# A nanobody against ribosome maturation factor RimM

The nanobody covers a patch of RimM where strands, loops and helices meet, a surface of small and hydrophobic side chains with some charged ones among them. Every structure and binding effect described here is computed, and none has been measured. Residues are numbered sequentially along each chain, not by an antibody scheme.

Target sequence: MAEVLVGRIGRPHGIRGEVTVEVRTDDPQARFAAGSVLFTDPAAAGPLRVEGSRMSGQIRLVAFAGVSDRDGAEALRGLRLLVDTDDLPQSQDPDEYYDHQLIGLTVRDRSGAVLGEITDVLHPPAAPVLQVGTEAGEVLVPFVAAIVPEVDVAGGFCVVDPPEGMFSPQADPDDAPDAADPG

Starting nanobody: QVQLQESGGGLVQAGGSLRLSCAASGNISSFGYLGWYRQAPGKEREFVAGIFGDGDAVYADSVKGRFTISRDNAKNTVYLQMNSLKPEDTAVYYCAVNETEAAALYGGLAYWGQGTQVTVSS

Backbone model:
């Protein structure tokens, strides 16, 4: 089942059926746009169609079709909101990527050499981090422009320009790796 | 009181087709959401397909392209056409409706049928 978590419903807000949503997506404006259909966990509580969404300070508020009072909003508390990956746009914003677009991409260096494949995207508080599976094990790559200058989802790859040693675990001491000579 | 009756289930070989029907004893045109859910032994009930009052249909990823939901308001009936059936589709299939466009919800906000068994042999 290819479903992606985009949020979790919190408390009712006001008397007109709005709920708070703990956002778990990099593109909440698209995911909670009016007309969006979100699946739920538990599945029998949904799907839900978004009627509208707005910000109140730092809090995302969402109204769902058919949920027009506080009692209806309370019934939704705690539901996990999911989208089907087939329903997600591929390149709606060229500077923003969903986790499912990144997972599976081939990781190349600037010369085109294949270093590995993205196996997961981690979301620590500071910035997203790509988990890259290589022959030598997993490498954690910060998802920032200085280290990942190019992402080509349609081509199935991304290009990294990482700090020296990020992808080069220590070799056998008899074969000690040379530091790249800056030329 | 709204009662729902599912029909059309049965035993079918893998790759075969079935058409499920859900007939409502009330005015189905007054419901904002109608959907199909299924439950395999030992598993939780899962969403299969749903249709909103404006005709917009949604599908679980596992059935997309194989199943089609439709409604016939004149007959107070919702249908689920199931093609290319797999053994993994074996389950009891439930119809659910809600008077609002909110999908099947907790707390008696939705009406559920008794279910119809679909068994897909390999």

All edits are in the nanobody. Each variant is built on and compared with the incumbent, the best design so far.

1. F52W leaves predicted affinity about level, and the starting design stays the incumbent. In CDR2, F52 lies against target R49, while the larger tryptophan also reaches target V37 and P47. The site has room for a bigger ring, but the added contact brings no clear gain.

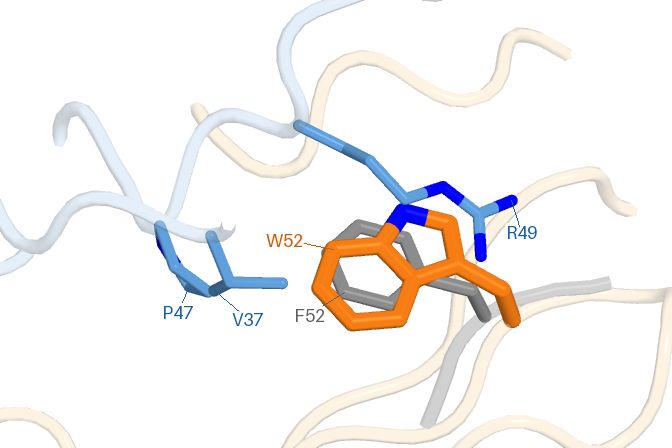
F52W beside target V37, P47 and R49, with the old side chain gray, the new one orange and target residues blue. Here and below, any dashes link polar atoms that lie close in one sampled model; the description keeps to bonds found in a majority of the models.

2. F52L with Y106F is strongly disfavored by the calculation, which finds no reliable binding mode. The pair removes the ring lying on target R49 and the hydroxyl of a CDR3 tyrosine that rests on target P42, A45 and L79. Either loss could be responsible.

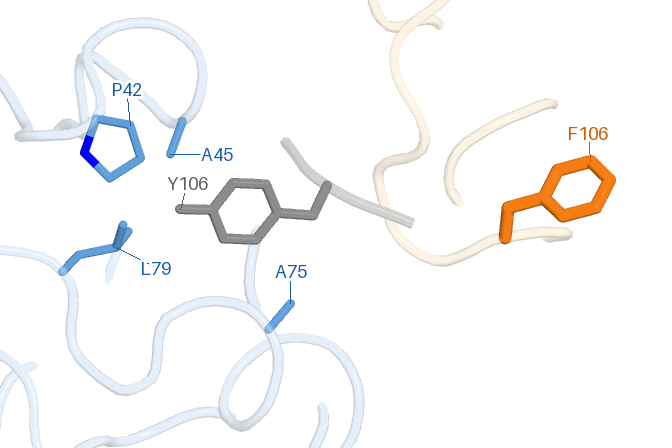
Y106F overlaid on the earlier design's pose, near target P42, A45, A75 and L79.

3. D54I makes predicted affinity fall sharply, and the model can no longer place the nanobody with confidence. D54 in CDR2 forms a salt bridge with target R49. Isoleucine cannot pair with that charge, which suggests the bridge is an anchor.

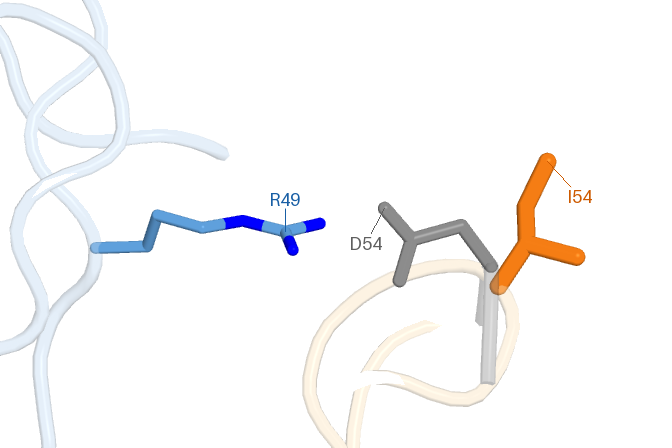
D54I and target R49, shown on the earlier design's pose.

4. With F52D and T100S, the modelled interface deteriorates severely and its geometry becomes uncertain. Aspartate offers target R49 another charge but gives up the aromatic face. In CDR3, T100 touches target G66 and hydrogen-bonds to its backbone; serine keeps a hydroxyl but lacks the methyl. The two effects cannot be separated.

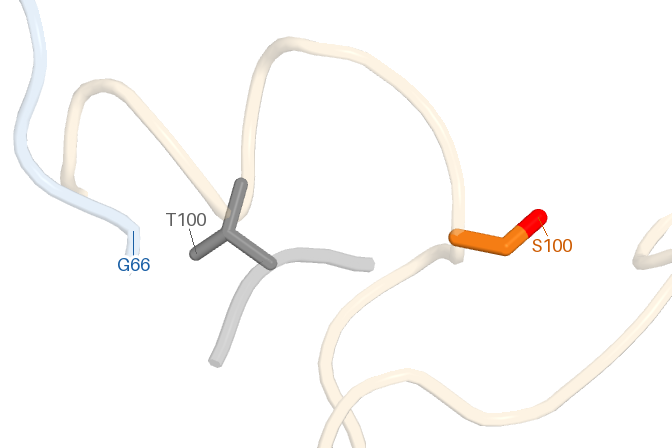
T100S superimposed on the earlier design's pose, beside target G66.

5. T100Y with E101D is far inferior by the score and yields no dependable complex. Tyrosine may be too bulky against target G66. Its CDR3 neighbor E101 bridges to target R49 and touches target A65, and the shorter aspartate may not reach as well.

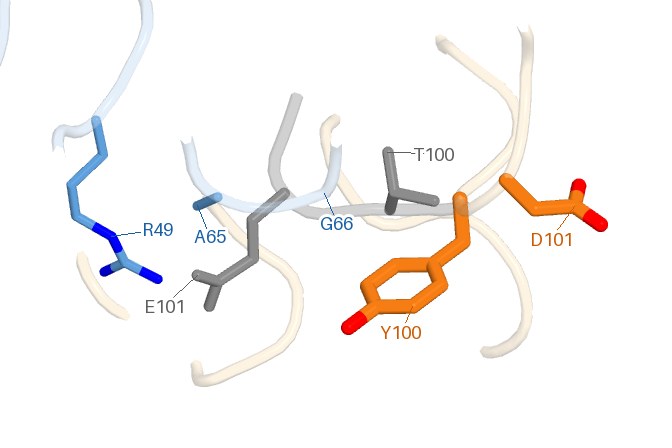
T100Y and E101D with target R49, A65 and G66.

6. Y59F with A102Y is predicted to be very damaging, leaving the docking unresolved. Y59 in CDR2 only grazes target F39 and D84. A102 in CDR3 sits on target G66 and shares a backbone hydrogen bond with target A65. Crowding at that close approach is plausible, though A102Y is not tested alone.

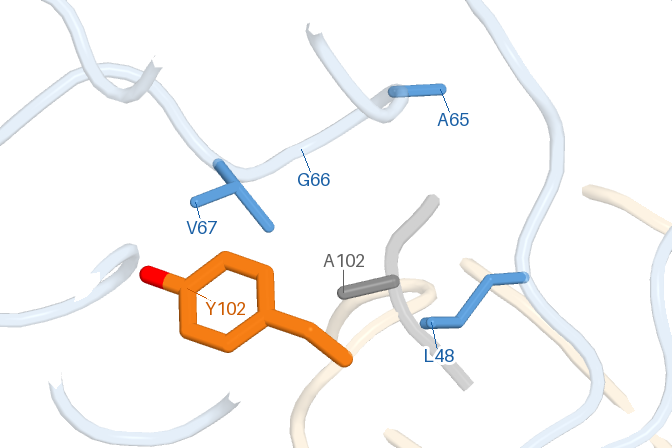
A102Y near target L48, A65, G66 and V67.

7. Y106Q brings a steep fall in predicted affinity, with no trustworthy placement. The tyrosine lies against target P42, A45 and L79, all nonpolar. A flexible, polar glutamine is probably a poor substitute for its broad ring.

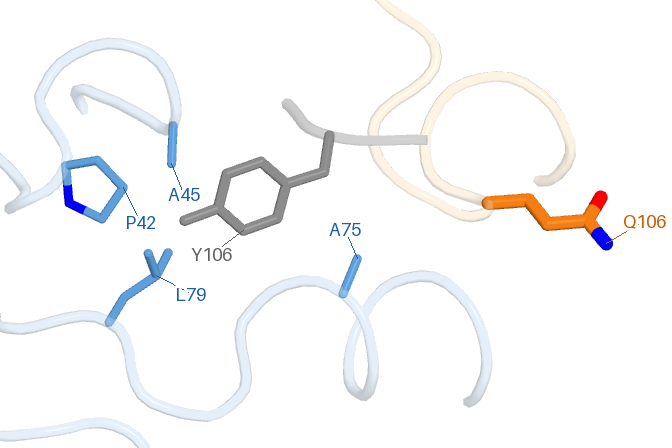
Y106Q set on the earlier design's pose, among target P42, A45, A75 and L79.

8. The calculation heavily disfavors Y33R with L105S and settles on no convincing arrangement. Y33 in CDR1 rests on target P47, a typical pairing of aromatic ring and proline, while L105 in CDR3 only brushes target A44 and A45. Both edits put more polar groups beside nonpolar surface, and either may contribute.

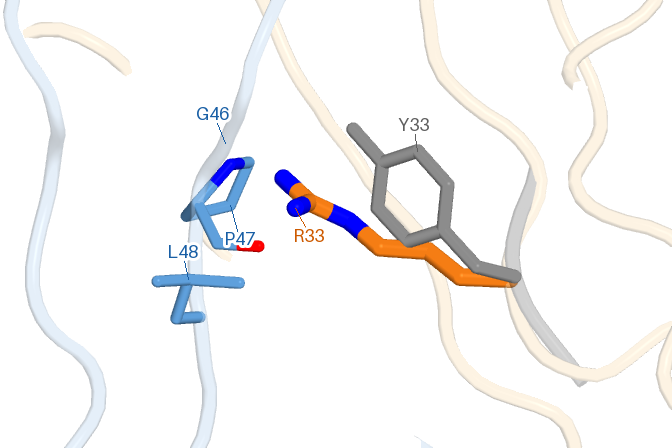
Y33R overlaid on the earlier design's pose, by target G46, P47 and L48.

9. T100H is predicted to be highly damaging, and the binding mode becomes uncertain. Histidine replaces the hydroxyl and compact branch that meet target G66. With the serine and tyrosine variants also disfavored, albeit alongside other edits, this position appears to suit threonine's particular size and shape.

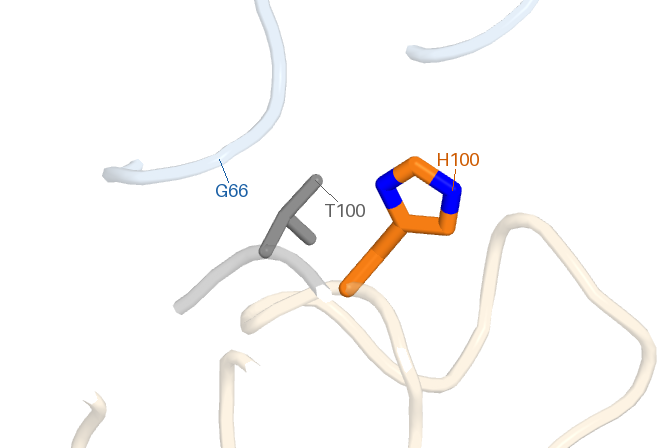
T100H next to target G66.

10. With F52W and D56L, the modelled interface improves, and this variant becomes the incumbent. W52 again spans target V37, P47 and R49. In CDR2, L56 trades a salt bridge with target R49 for packing against it, and binder E101 loses its bridge too. Since F52W alone is neutral, the gain points to D56L, at least alongside tryptophan. The arginine may be better served by nonpolar cover and the remaining bridge from binder D54 than by a cluster of acids.

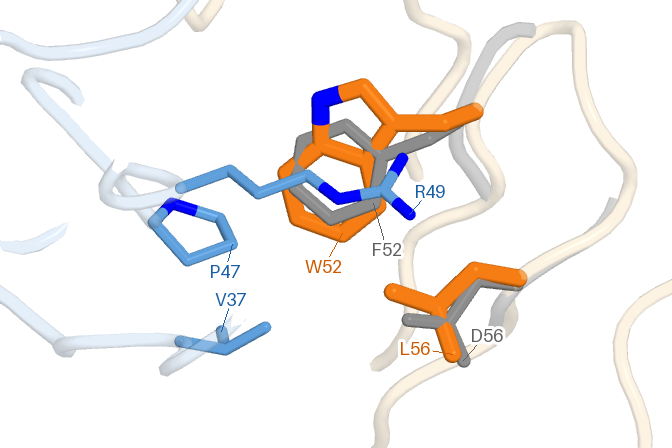
F52W and D56L around target V37, P47 and R49.

11. D54N with Y59V is far inferior by the score, and no credible complex emerges. Asparagine keeps roughly the shape of aspartate but removes the charge paired with target R49, while Y59 makes only glancing contact with target F39. The result agrees with D54I, although valine could also disturb the nanobody itself.

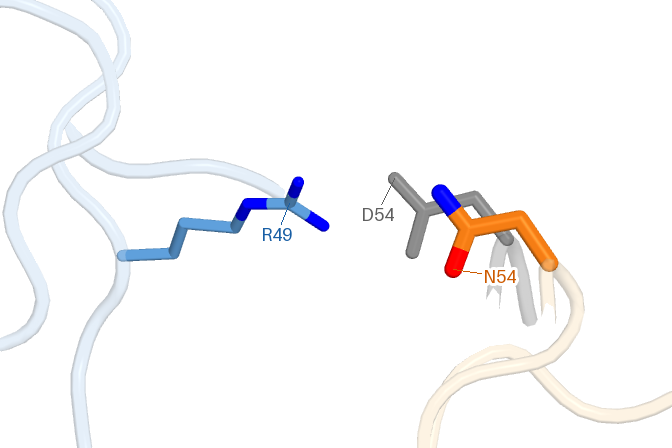
D54N and target R49, drawn on the earlier design's pose.

12. A103L with L105P raises predicted affinity, and both CDR3 edits are carried forward. A103 rests on target G46 and P47, whereas leucine only skims target A44, A45 and G46. Proline gives up the contact of L105 with target A45. Binder K64 also loses its bridge to target D87, and binder A102 its packing on target G66. These contacts do not explain the gain; proline may stiffen the loop in a useful shape.

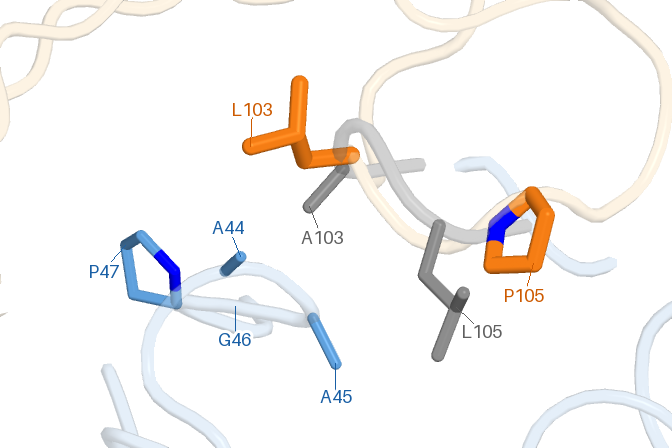
A103L and L105P near target A44, A45, G46 and P47.

13. L103A with A104L is disfavored by the calculation, so the incumbent stands. Alanine at 103 regains target G46 and P47, and binder A102 returns to target G66. However, A104 in CDR3 has a backbone hydrogen bond with target A45, and leucine keeps only a faint contact there. The cost could come from either position.

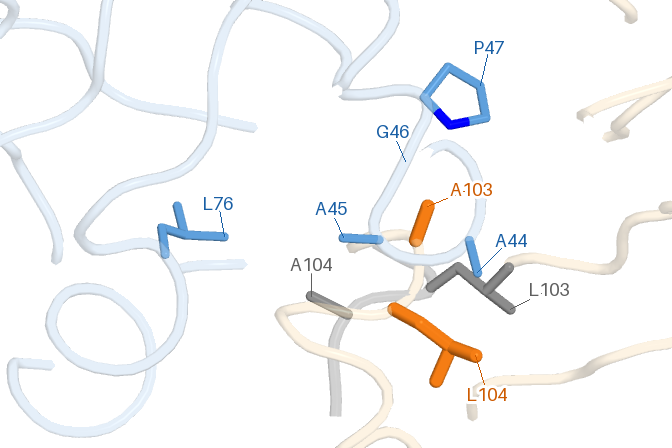
L103A and A104L with target A44, A45, G46, P47 and L76.

14. Y33F with W52I makes the modelled interface deteriorate greatly, leaving no reliable orientation. Phenylalanine keeps a ring for target P47 but drops the hydroxyl, and isoleucine is unlikely to cover target V37, P47 and R49 as tryptophan does. Every variant without an aromatic at 52 fares badly, though each carries a second edit.

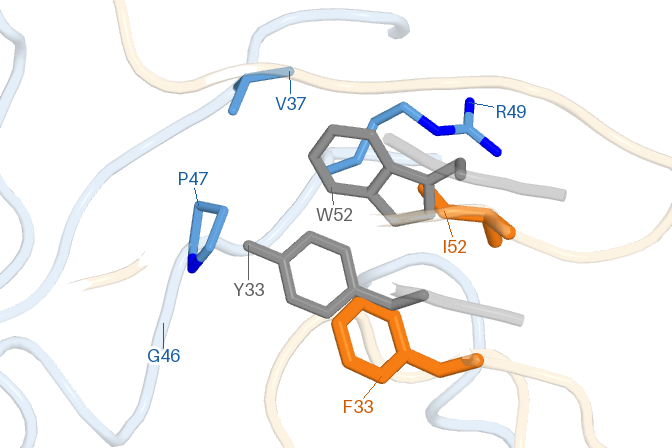
W52I and Y33F beside target V37, G46, P47 and R49.

15. A104I is predicted to be advantageous and gives a new incumbent. In place of the backbone hydrogen bond with target A45, isoleucine packs against target A45 and L76, and binder K64 recovers its bridge to target D87. Added hydrophobic contact probably helps. The leucine variant makes no such packing, so branching or the accompanying L103A may account for the difference.

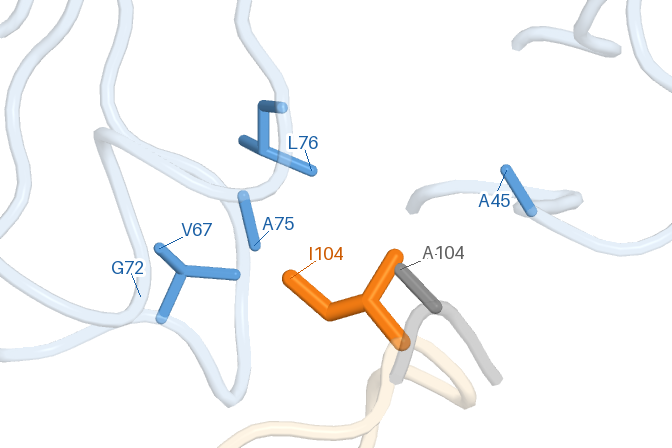
A104I among target A45, V67, G72, A75 and L76.

16. Y33M with Y106F lowers predicted affinity substantially, and the nanobody shifts on the target. Methionine still contacts target P47. In the incumbent, Y106 hydrogen-bonds to the backbone of target G66 and lies on target D71 and G72; phenylalanine cannot make that bond and merely brushes target A75. Binder E101 and I104 also lose target A65 and L76, respectively. The hydroxyl may help position CDR3, though Y33M could share the blame.

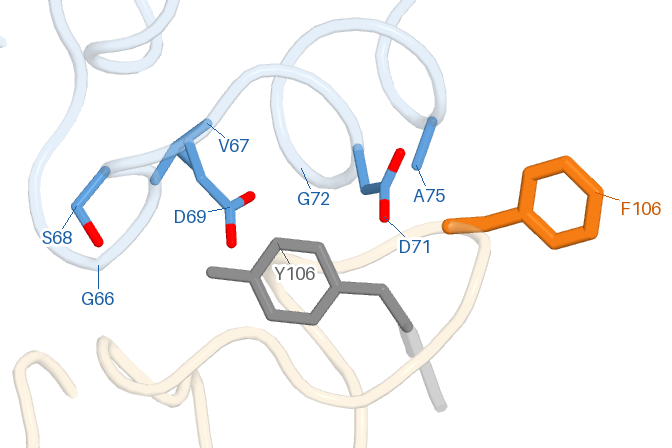
Y106F near target G66, D71, G72 and A75.

17. N98S is superior by the score and joins the incumbent. Neither asparagine nor serine at this CDR3 position makes steady contact with the target, so contacts offer no explanation. An indirect effect on loop shape is possible.

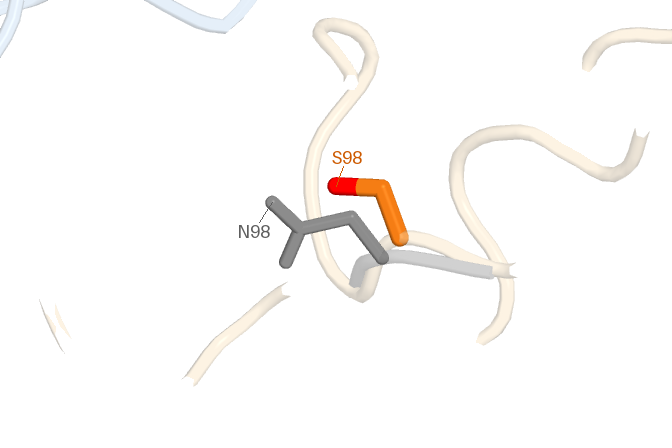
N98S, with no target residue close enough to be drawn.

18. With Y33L and L103I, predicted affinity falls, and neither edit is kept. Leucine at 33 holds only a slight contact with target P47. Isoleucine at 103 skims target A44 and G46 but misses A45, and binder A102 loses its packing on target G66. Thinner coverage is a plausible cause, but it cannot be assigned to one edit.

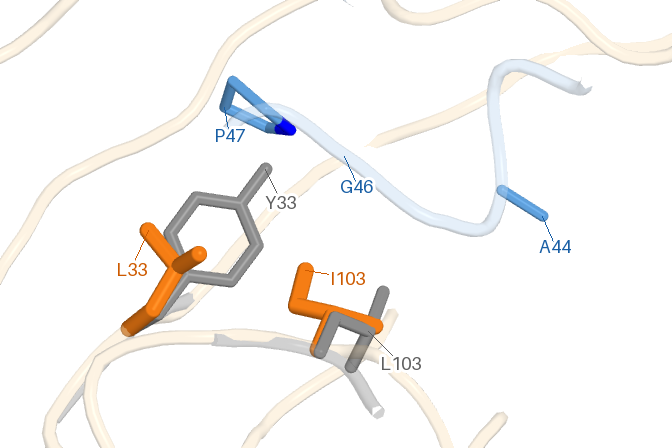
L103I and Y33L by target A44, G46 and P47.

The best design is variant 17, carrying F52W, D56L, N98S, A103L, A104I and L105P. It is far superior to the start by the score, and its interface is modelled with confidence.

Final nanobody: QVQLQESGGGLVQAGGSLRLSCAASGNISSFGYLGWYRQAPGKEREFVAGIWGDGLAVYADSVKGRFTISRDNAKNTVYLQMNSLKPEDTAVYYCAVSETEALIPYGGLAYWGQGTQVTVSS

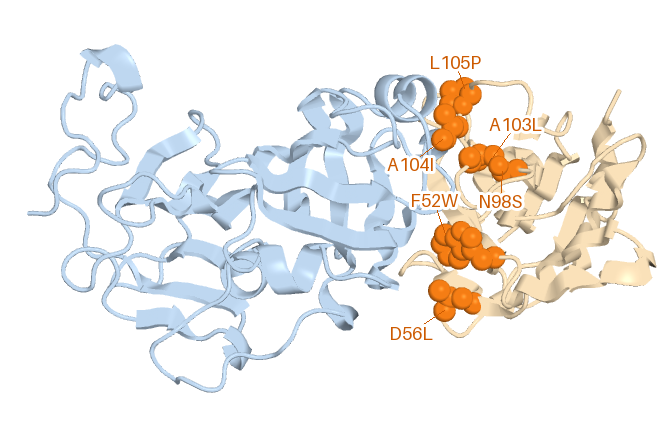
The whole final complex, with the target pale blue, the nanobody pale orange and side chains that differ from the start as orange spheres.

The predictions favor surrounding target R49 with an aromatic at binder position 52, an aspartate at 54 and a leucine at 56. They favor keeping Y33 on target P47, although all evidence there comes from paired edits. Framework residues, never varied, extend the interface: binder Y37 and W112 meet target A44, F47 meets target F39 and P47, and K64 now bridges to target D84.

In CDR3, the calculations favor a hydrophobic isoleucine at 104, which in the final model packs on target V67 and G72, and tyrosine at 106, also on target G72. They support keeping T100 and, less directly, a small residue at 102 against target G66. S98 and the L103/P105 pair are favored for reasons the contacts do not reveal. The predictions argue against removing the charge at 54, giving up the rings at 33, 52 or 106, and placing bulky side chains at 100 or 102.